Nanobody replacements at the active-site face of a thioredoxin

The target is a thioredoxin from Oscillospiraceae, a member of a family of small disulfide-reducing proteins. The nanobody sits over the active-site motif, the helix that follows it and two neighboring loops, a largely nonpolar patch with polar and acidic residues along one edge.

Target sequence: MIVNLDKNSFKTAIQSEKPILVDFWASWCAPCMMQGEILHQLDEKYPDLQIGKVNVDENRELAMQFRVDSIPTMILFKNNKPLELLIGLRPTDALLELFKKHGASV

Starting nanobody: QVQLQESGGGLVQAGGSLRLSCAASGNTSRIEVYGWYRQAPGKEREFVAGIYDDLTVSADSVKGRFTISRDNAKNTVYLQMNSLKPEDTAVYYCAAANPNGATAYWGQGTQVTVSS

Predicted structure:
Amino acid sequence: MIVNLDKNSFKTAIQSEKPILVDFWASWCAPCMMQGEILHQLDEKYPDLQIGKVNVDENRELAMQFRVDSIPTMILFKNNKPLELLIGLRPTDALLELFKKHGASV
Amino acid sequence: QVQLQESGGGLVQAGGSLRLSCAASGNTSRIEVYGWYRQAPGKEREFVAGIYDDLTVSADSVKGRFTISRDNAKNTVYLQMNSLKPEDTAVYYCAAANPNGATAYWGQGTQVTVSS
């Protein structure tokens, strides 16, 4: 499931006992749009994987808090802890490996 | 600075084919991601296909019909568009960026019109 996150829903989402991948993006960022399509297709194949999207123009405080200074950047969270940091565009198989590593059923 | 020039658009009947080209010039040494995007009247711009090294991705709406490819010797990216449908009618834009860069370069766009 892909959900758009703001400051409040982000705080709740990262507390999950299942891993959630959070994608920091902006509409003016062409490689972010490509990453978004990769995430969409991952979600279609594995709908139980948790994916959150944070628009950095609408959520500048969150981007600053996690020191997101380039996009796309993805962070994998579980139990309120950042477990993986991915700077730049990543293919489906790389993302799937990280979900498996952190206990997702795929 | 990078300049992108699209070509190959035009009018085509449904079921037909077109090949779009995007020639990149200027300082392309840090440009590794290329993509095609489209915008139909009254709609937001949407991703069509992208290429980064060996990775290619196409939107579900064009999967199996459109193929992105790259000729590094000519510094050119292509979009082969087969089995065209009226809903493919849009202005098609080429974009180029580094994989983690905020800066993207955009072409001027080329019109594709698919008649029924």

All structures and effects here come from computation, and none has been measured in an experiment. Numbering is sequential along each chain and follows no antibody scheme.

In the starting model, binder V33 in CDR1 and Y52 in CDR2 rest against target L89, while binder L55 and V57 together cover target M34, E37, I38 and P91. From the framework, Y37, F47 and W106 meet target A30, M33, M34 and E37. In CDR3, A97 lies on target P31, A102 meets target W28, and P99 makes a backbone hydrogen bond with target L89. Each design is compared with the parent sequence, meaning the best one up to that point.

Design 1, V57W+A102L, is predicted to be a far weaker binder than the parent sequence. Binder V57 originally fits among target M34, E37 and I38, and A102 sits against target W28. The variant has no reliable placement, so its contacts are unknown. Both replacements add bulk where the surfaces already meet, which suggests crowding, but neither can be blamed individually.

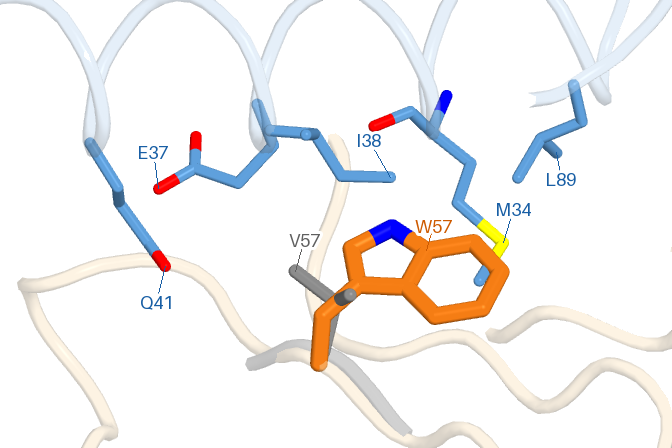
V57W laid onto the earlier pose near target M34, E37, I38, Q41 and L89, with the old side chain gray, the new one orange and target residues blue. These views use one predicted model apiece and draw its polar contacts as dashes; the discussion ignores those that don't recur across predictions.

Design 2, A97Y, leaves the modelled complex about as stable as before. Alanine at this CDR3 position contacts target P31, and tyrosine covers A30 as well. The binder shifts, bringing its Y37 against target W28 with a hydrogen bond to that residue's backbone, while its P99 loses the bond to target L89. The gains and losses seem to cancel, and A97 stays.

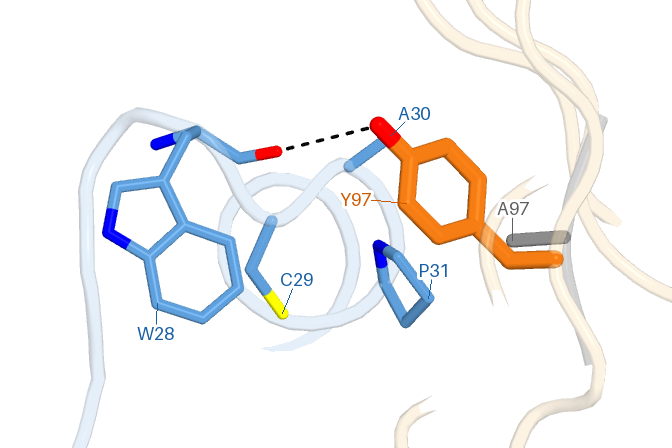
A97Y beside target W28, C29, A30 and P31.

For design 3, G50N, the predicted outcome is a large loss of affinity. Binder G50, in CDR2, only grazes target M34, and with asparagine there no dependable binding arrangement emerges. A glycine with little contact can still matter by leaving space, and a polar amide is probably hard to accommodate beside this methionine.

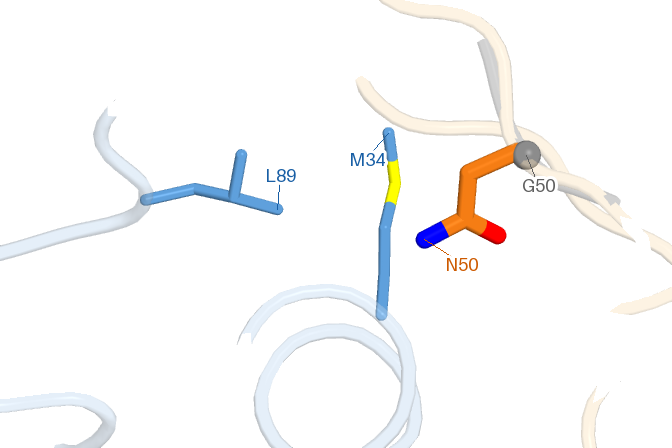
G50N laid onto the earlier pose near target M34 and L89.

Following N98S in design 4, the nanobody is expected to bind much more strongly. Both asparagine and serine at this CDR3 position make only marginal contact with target P31, so the contacts do not explain the gain. The smaller side chain may help the loop adopt its bound shape, though that is conjecture. N98S enters the parent sequence.

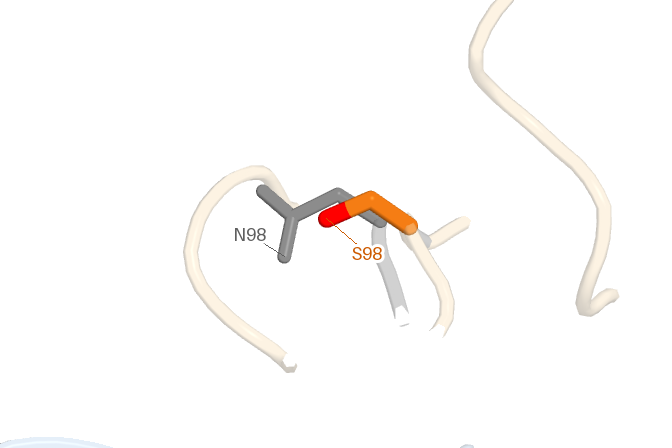
N98S, with no target residue close enough to be drawn.

Design 5, D53G+N100D, is computed to be beneficial. Position 53 in CDR2 has no consistent target contact before or after. In CDR3, N100 skims target S70, I71, P72 and G88, whereas D100 forms a backbone-to-backbone hydrogen bond with I71. That bond does not use the carboxylate, so it suggests a small adjustment of the loop. Neither replacement is tested alone, and both are carried forward.

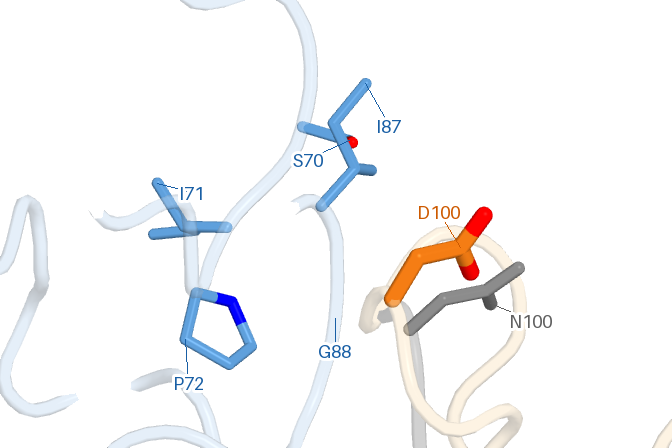
N100D beside target S70, I71, P72, I87 and G88.

For design 6, G50A, the modelled interface binds about the same. Alanine keeps the light contact with target M34 and also brushes A30. The pose shifts, with binder V33 moving from target L89 to A30 and P31. Binder Y37 gains a hydrogen bond to the backbone of target S27, but Y37 and F47 lose their packing against target M33 and M34, respectively. A methyl group apparently fits through rearrangement without net benefit, and G50 stays.

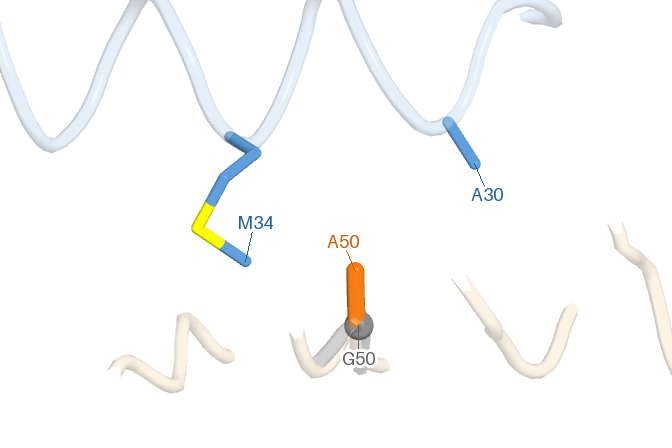
G50A near target A30 and M34, with the old binder laid onto the new pose.

Design 7, G101Y, is a weaker predicted binder than the parent sequence. Binder G101 lightly touches target P31, I71 and P72, and tyrosine, despite its size, manages only glancing contact with P31 and I71. Neighboring binder A102 gains packing against target W28 and C29 and a backbone bond with I71, yet this does not compensate. The loop may depend on glycine's small size or backbone freedom.

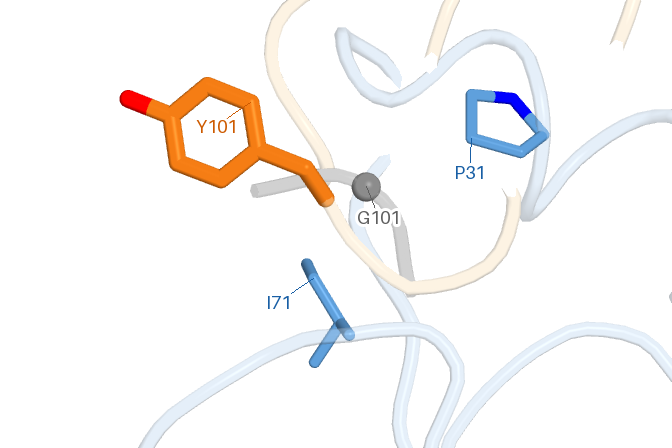
G101Y beside target P31 and I71.

Design 8, G50A+D100I, destabilizes the modelled complex. A50 again brushes target A30 and M34, and the pose shifts as it does with G50A alone. I100 loses the backbone bond to target I71 and only skims I87 and G88. Since G50A by itself is roughly neutral, D100I is the likely cause, perhaps because a branched, nonpolar side chain finds little to bury itself against here.

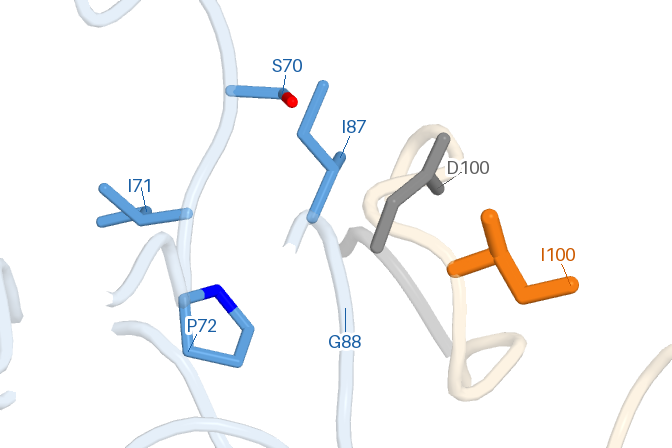
D100I beside target S70, I71, P72, I87 and G88.

For design 9, V33A, the prediction is a large loss of affinity. Valine in CDR1 sits firmly against target L89, which alanine hardly reaches. Removing two methyl groups presumably leaves a gap in the nonpolar packing around that leucine, and the size of the penalty suggests that this small contact matters a good deal.

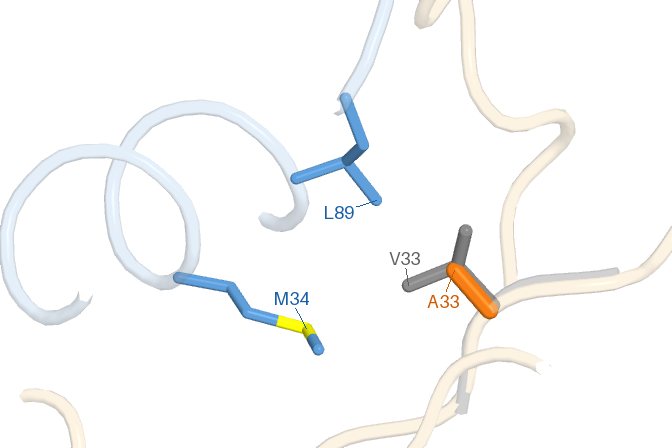
V33A near target M34 and L89.

Following Y52F+A59H in design 10, the nanobody is predicted to bind about as strongly as before. F52 rests on target L89 just as tyrosine does, suggesting that the ring is enough for this contact. H59 presses against target E37, which A59 scarcely reaches, and binder D60 gains a hydrogen bond to target Q41. The added contacts bring the pair no clear advantage, so neither replacement is kept.

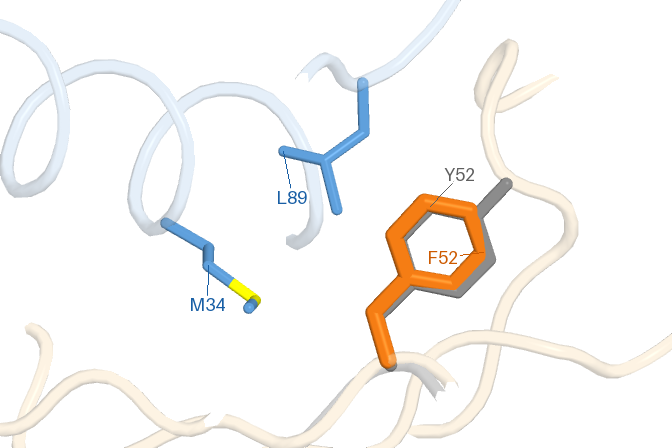
Y52F near target M34 and L89.

Design 11, G50K, is computed to be strongly detrimental. The glycine beside target M34 gives way to a long, charged side chain, and the binder can no longer be placed with confidence. With alanine tolerated and both asparagine and lysine heavily penalized, the likely explanation is a tight, nonpolar space with room for about a methyl group.

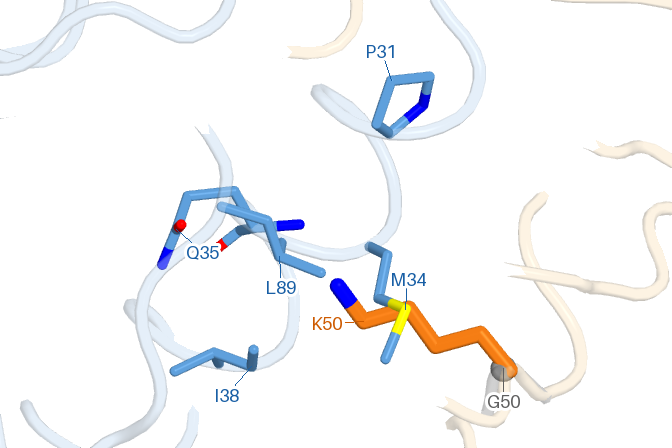
G50K laid onto the earlier pose near target P31, M34, Q35, I38 and L89.

For design 12, D100E+G101R, the modelled interface binds worse. E100 keeps the negative charge but exchanges the backbone bond to target I71 for packing against I87. R101 only grazes target P31 and I71, while binder A102 gains the same contacts as with G101Y. That resemblance hints that losing glycine rearranges the loop, although the longer acid at position 100 may also contribute to the loss.

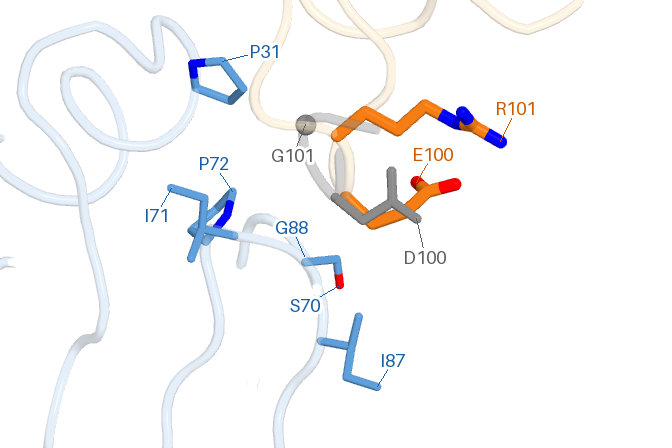
D100E+G101R beside target P31, S70, I71, P72, I87 and G88.

Design 13, G101F, is predicted to be a far weaker binder than the parent sequence. Like tyrosine, phenylalanine makes only faint contact with target P31 and I71 and loses glycine's light touch on P72. This time binder A102 gains nothing, which may be why the penalty is larger. Both rings, and the arginine tried in a pair, are consistent with a position unsuited to bulk.

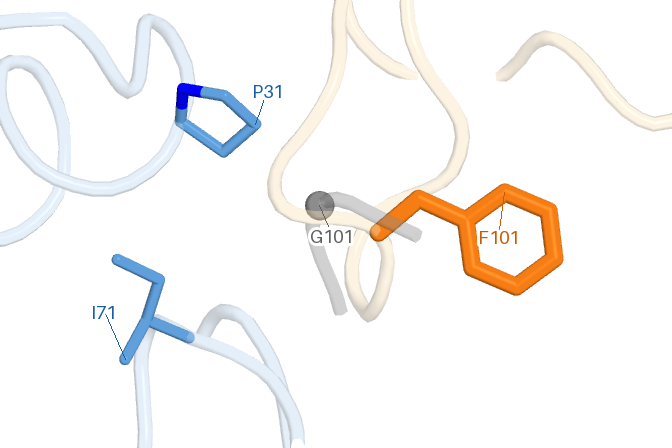
G101F beside target P31 and I71.

Design 14, A97M, greatly destabilizes the predicted complex. Methionine extends alanine's contact with target P31 to A30, and the pose shifts. Binder V33 leaves target L89 for A30 and P31, while binder Y37 and F47 lose their packing against target M33 and M34, although Y37 gains a bond to the backbone of target W28. Size alone cannot explain this, since tyrosine is tolerated in an earlier parent sequence. The lost packing may contribute, but G50A loses the same contacts without penalty, so the explanation is incomplete.

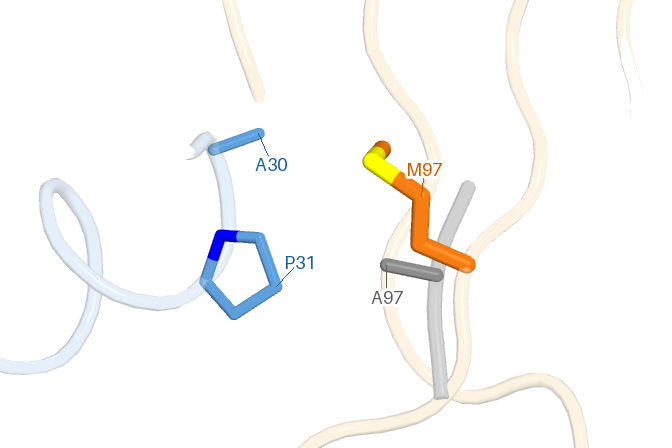
A97M beside target A30 and P31.

For design 15, V33P+D100E, the predicted outcome is a large drop in affinity. Binder P33 loses target L89 and only brushes P31, while E100 loses the backbone bond and sits loosely by target S70 and I71. Given V33A, the missing valine is a plausible cause, and proline may also distort the backbone, but the two replacements cannot be separated here.

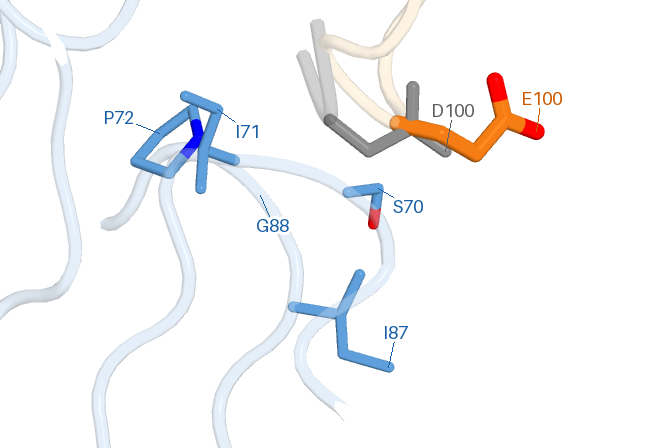
D100E beside target S70, I71, P72, I87 and G88.

Following A104N in design 16, the nanobody is expected to bind more strongly. Alanine at this CDR3 position has no persistent target contact, whereas asparagine hydrogen bonds to the backbone of target A30. Binder W106 also gains a hydrogen bond to the backbone of target W28. A short amide seems well suited to the exposed main chain of the active-site motif, and A104N joins the parent sequence.

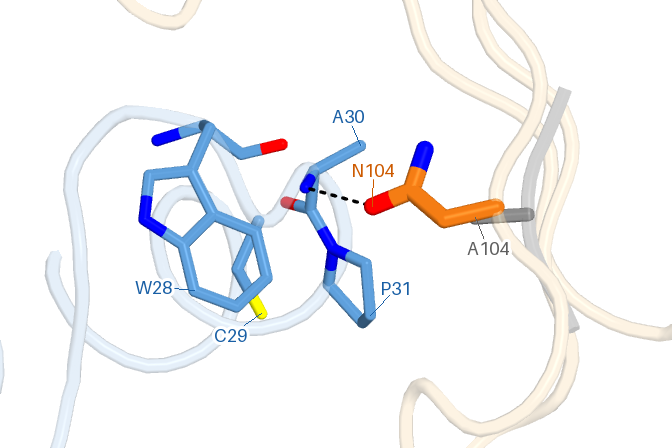
A104N beside target W28, C29, A30 and P31.

Design 17, S58N, is computed to be essentially inconsequential. This CDR2 position hydrogen bonds to target Q41 through its own backbone, and asparagine preserves that bond. The side chain probably has little part in the interaction, and S58 stays.

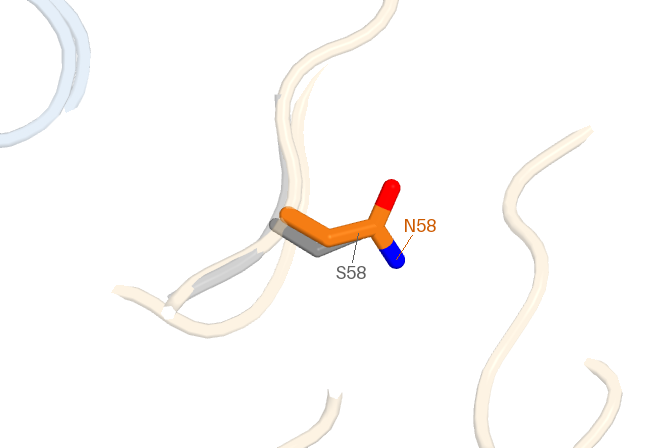
S58N, with no target residue near enough to be drawn.

For design 18, D100L, the modelled interface binds far worse. In the current parent sequence, D100 no longer shows a steady bond to target I71 and only skims S70, I71, P72, I87 and G88. Leucine keeps faint contact with S70, I87 and G88. Such small contact changes hardly explain the loss. Together with D100I, the result suggests that a short polar residue suits this loop's shape or solvent exposure better than a nonpolar one.

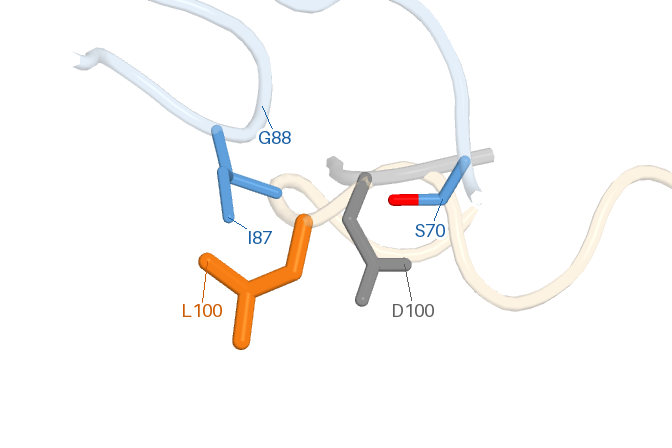
D100L beside target S70, I87 and G88.

Design 19, S58G, is predicted to be about as effective a binder as the parent sequence. The backbone hydrogen bond to target Q41 survives even with no side chain, supporting the view that the main chain does the work at position 58. The replacement is not carried forward.

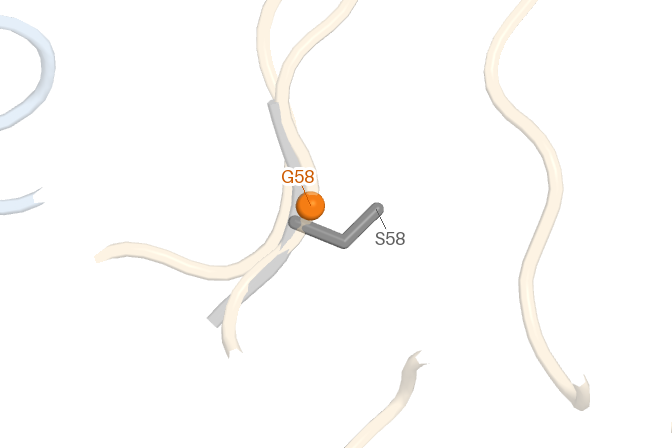
S58G, with no target residue near enough to be drawn.

The best overall is design 16, which carries D53G+N98S+N100D+A104N. Its interface is modelled with confidence, and it is predicted to bind far better than the starting nanobody.

Final sequence: QVQLQESGGGLVQAGGSLRLSCAASGNTSRIEVYGWYRQAPGKEREFVAGIYGDLTVSADSVKGRFTISRDNAKNTVYLQMNSLKPEDTAVYYCAAASPDGATNYWGQGTQVTVSS

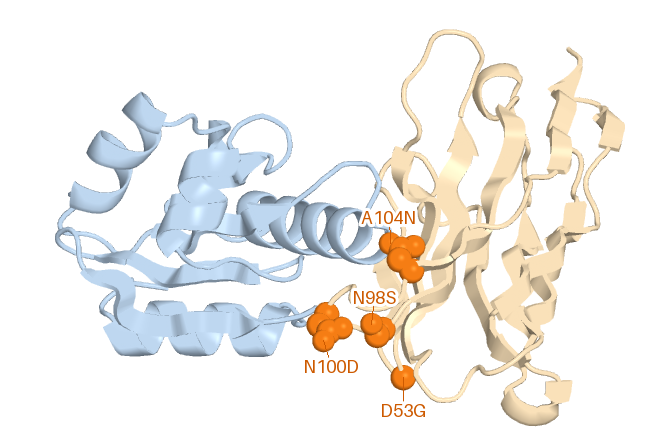
The whole final complex, with the target pale blue, the binder pale orange and the side chains that differ from the start as orange spheres.

Against this target, the predictions favor a closely fitted nonpolar center with hydrogen bonds to the target backbone around it. Target L89 is met by valine at binder position 33, an aromatic ring at 52 and the backbone of P99. Binder Y37, F47, L55 and V57 cover the helix around target M33 and M34, though none of them is varied alone. At the active-site motif, asparagine is favored at binder position 104, where it and W106 bond to the backbone of target A30 and W28. Elsewhere in CDR3, the predictions favor serine at 98, glycine at 101 and a short polar residue at 100, with the benefit of aspartate seen only alongside D53G.

The predictions disfavor trimming binder V33, placing long or polar side chains at 50, using nonpolar branched residues at 100, adding bulk at 101 and enlarging 57 and 102 together. Alanine is sufficient at 97, where tyrosine adds nothing and methionine is costly. Position 58 is more forgiving, accepting serine, asparagine or glycine while its backbone keeps the bond to target Q41.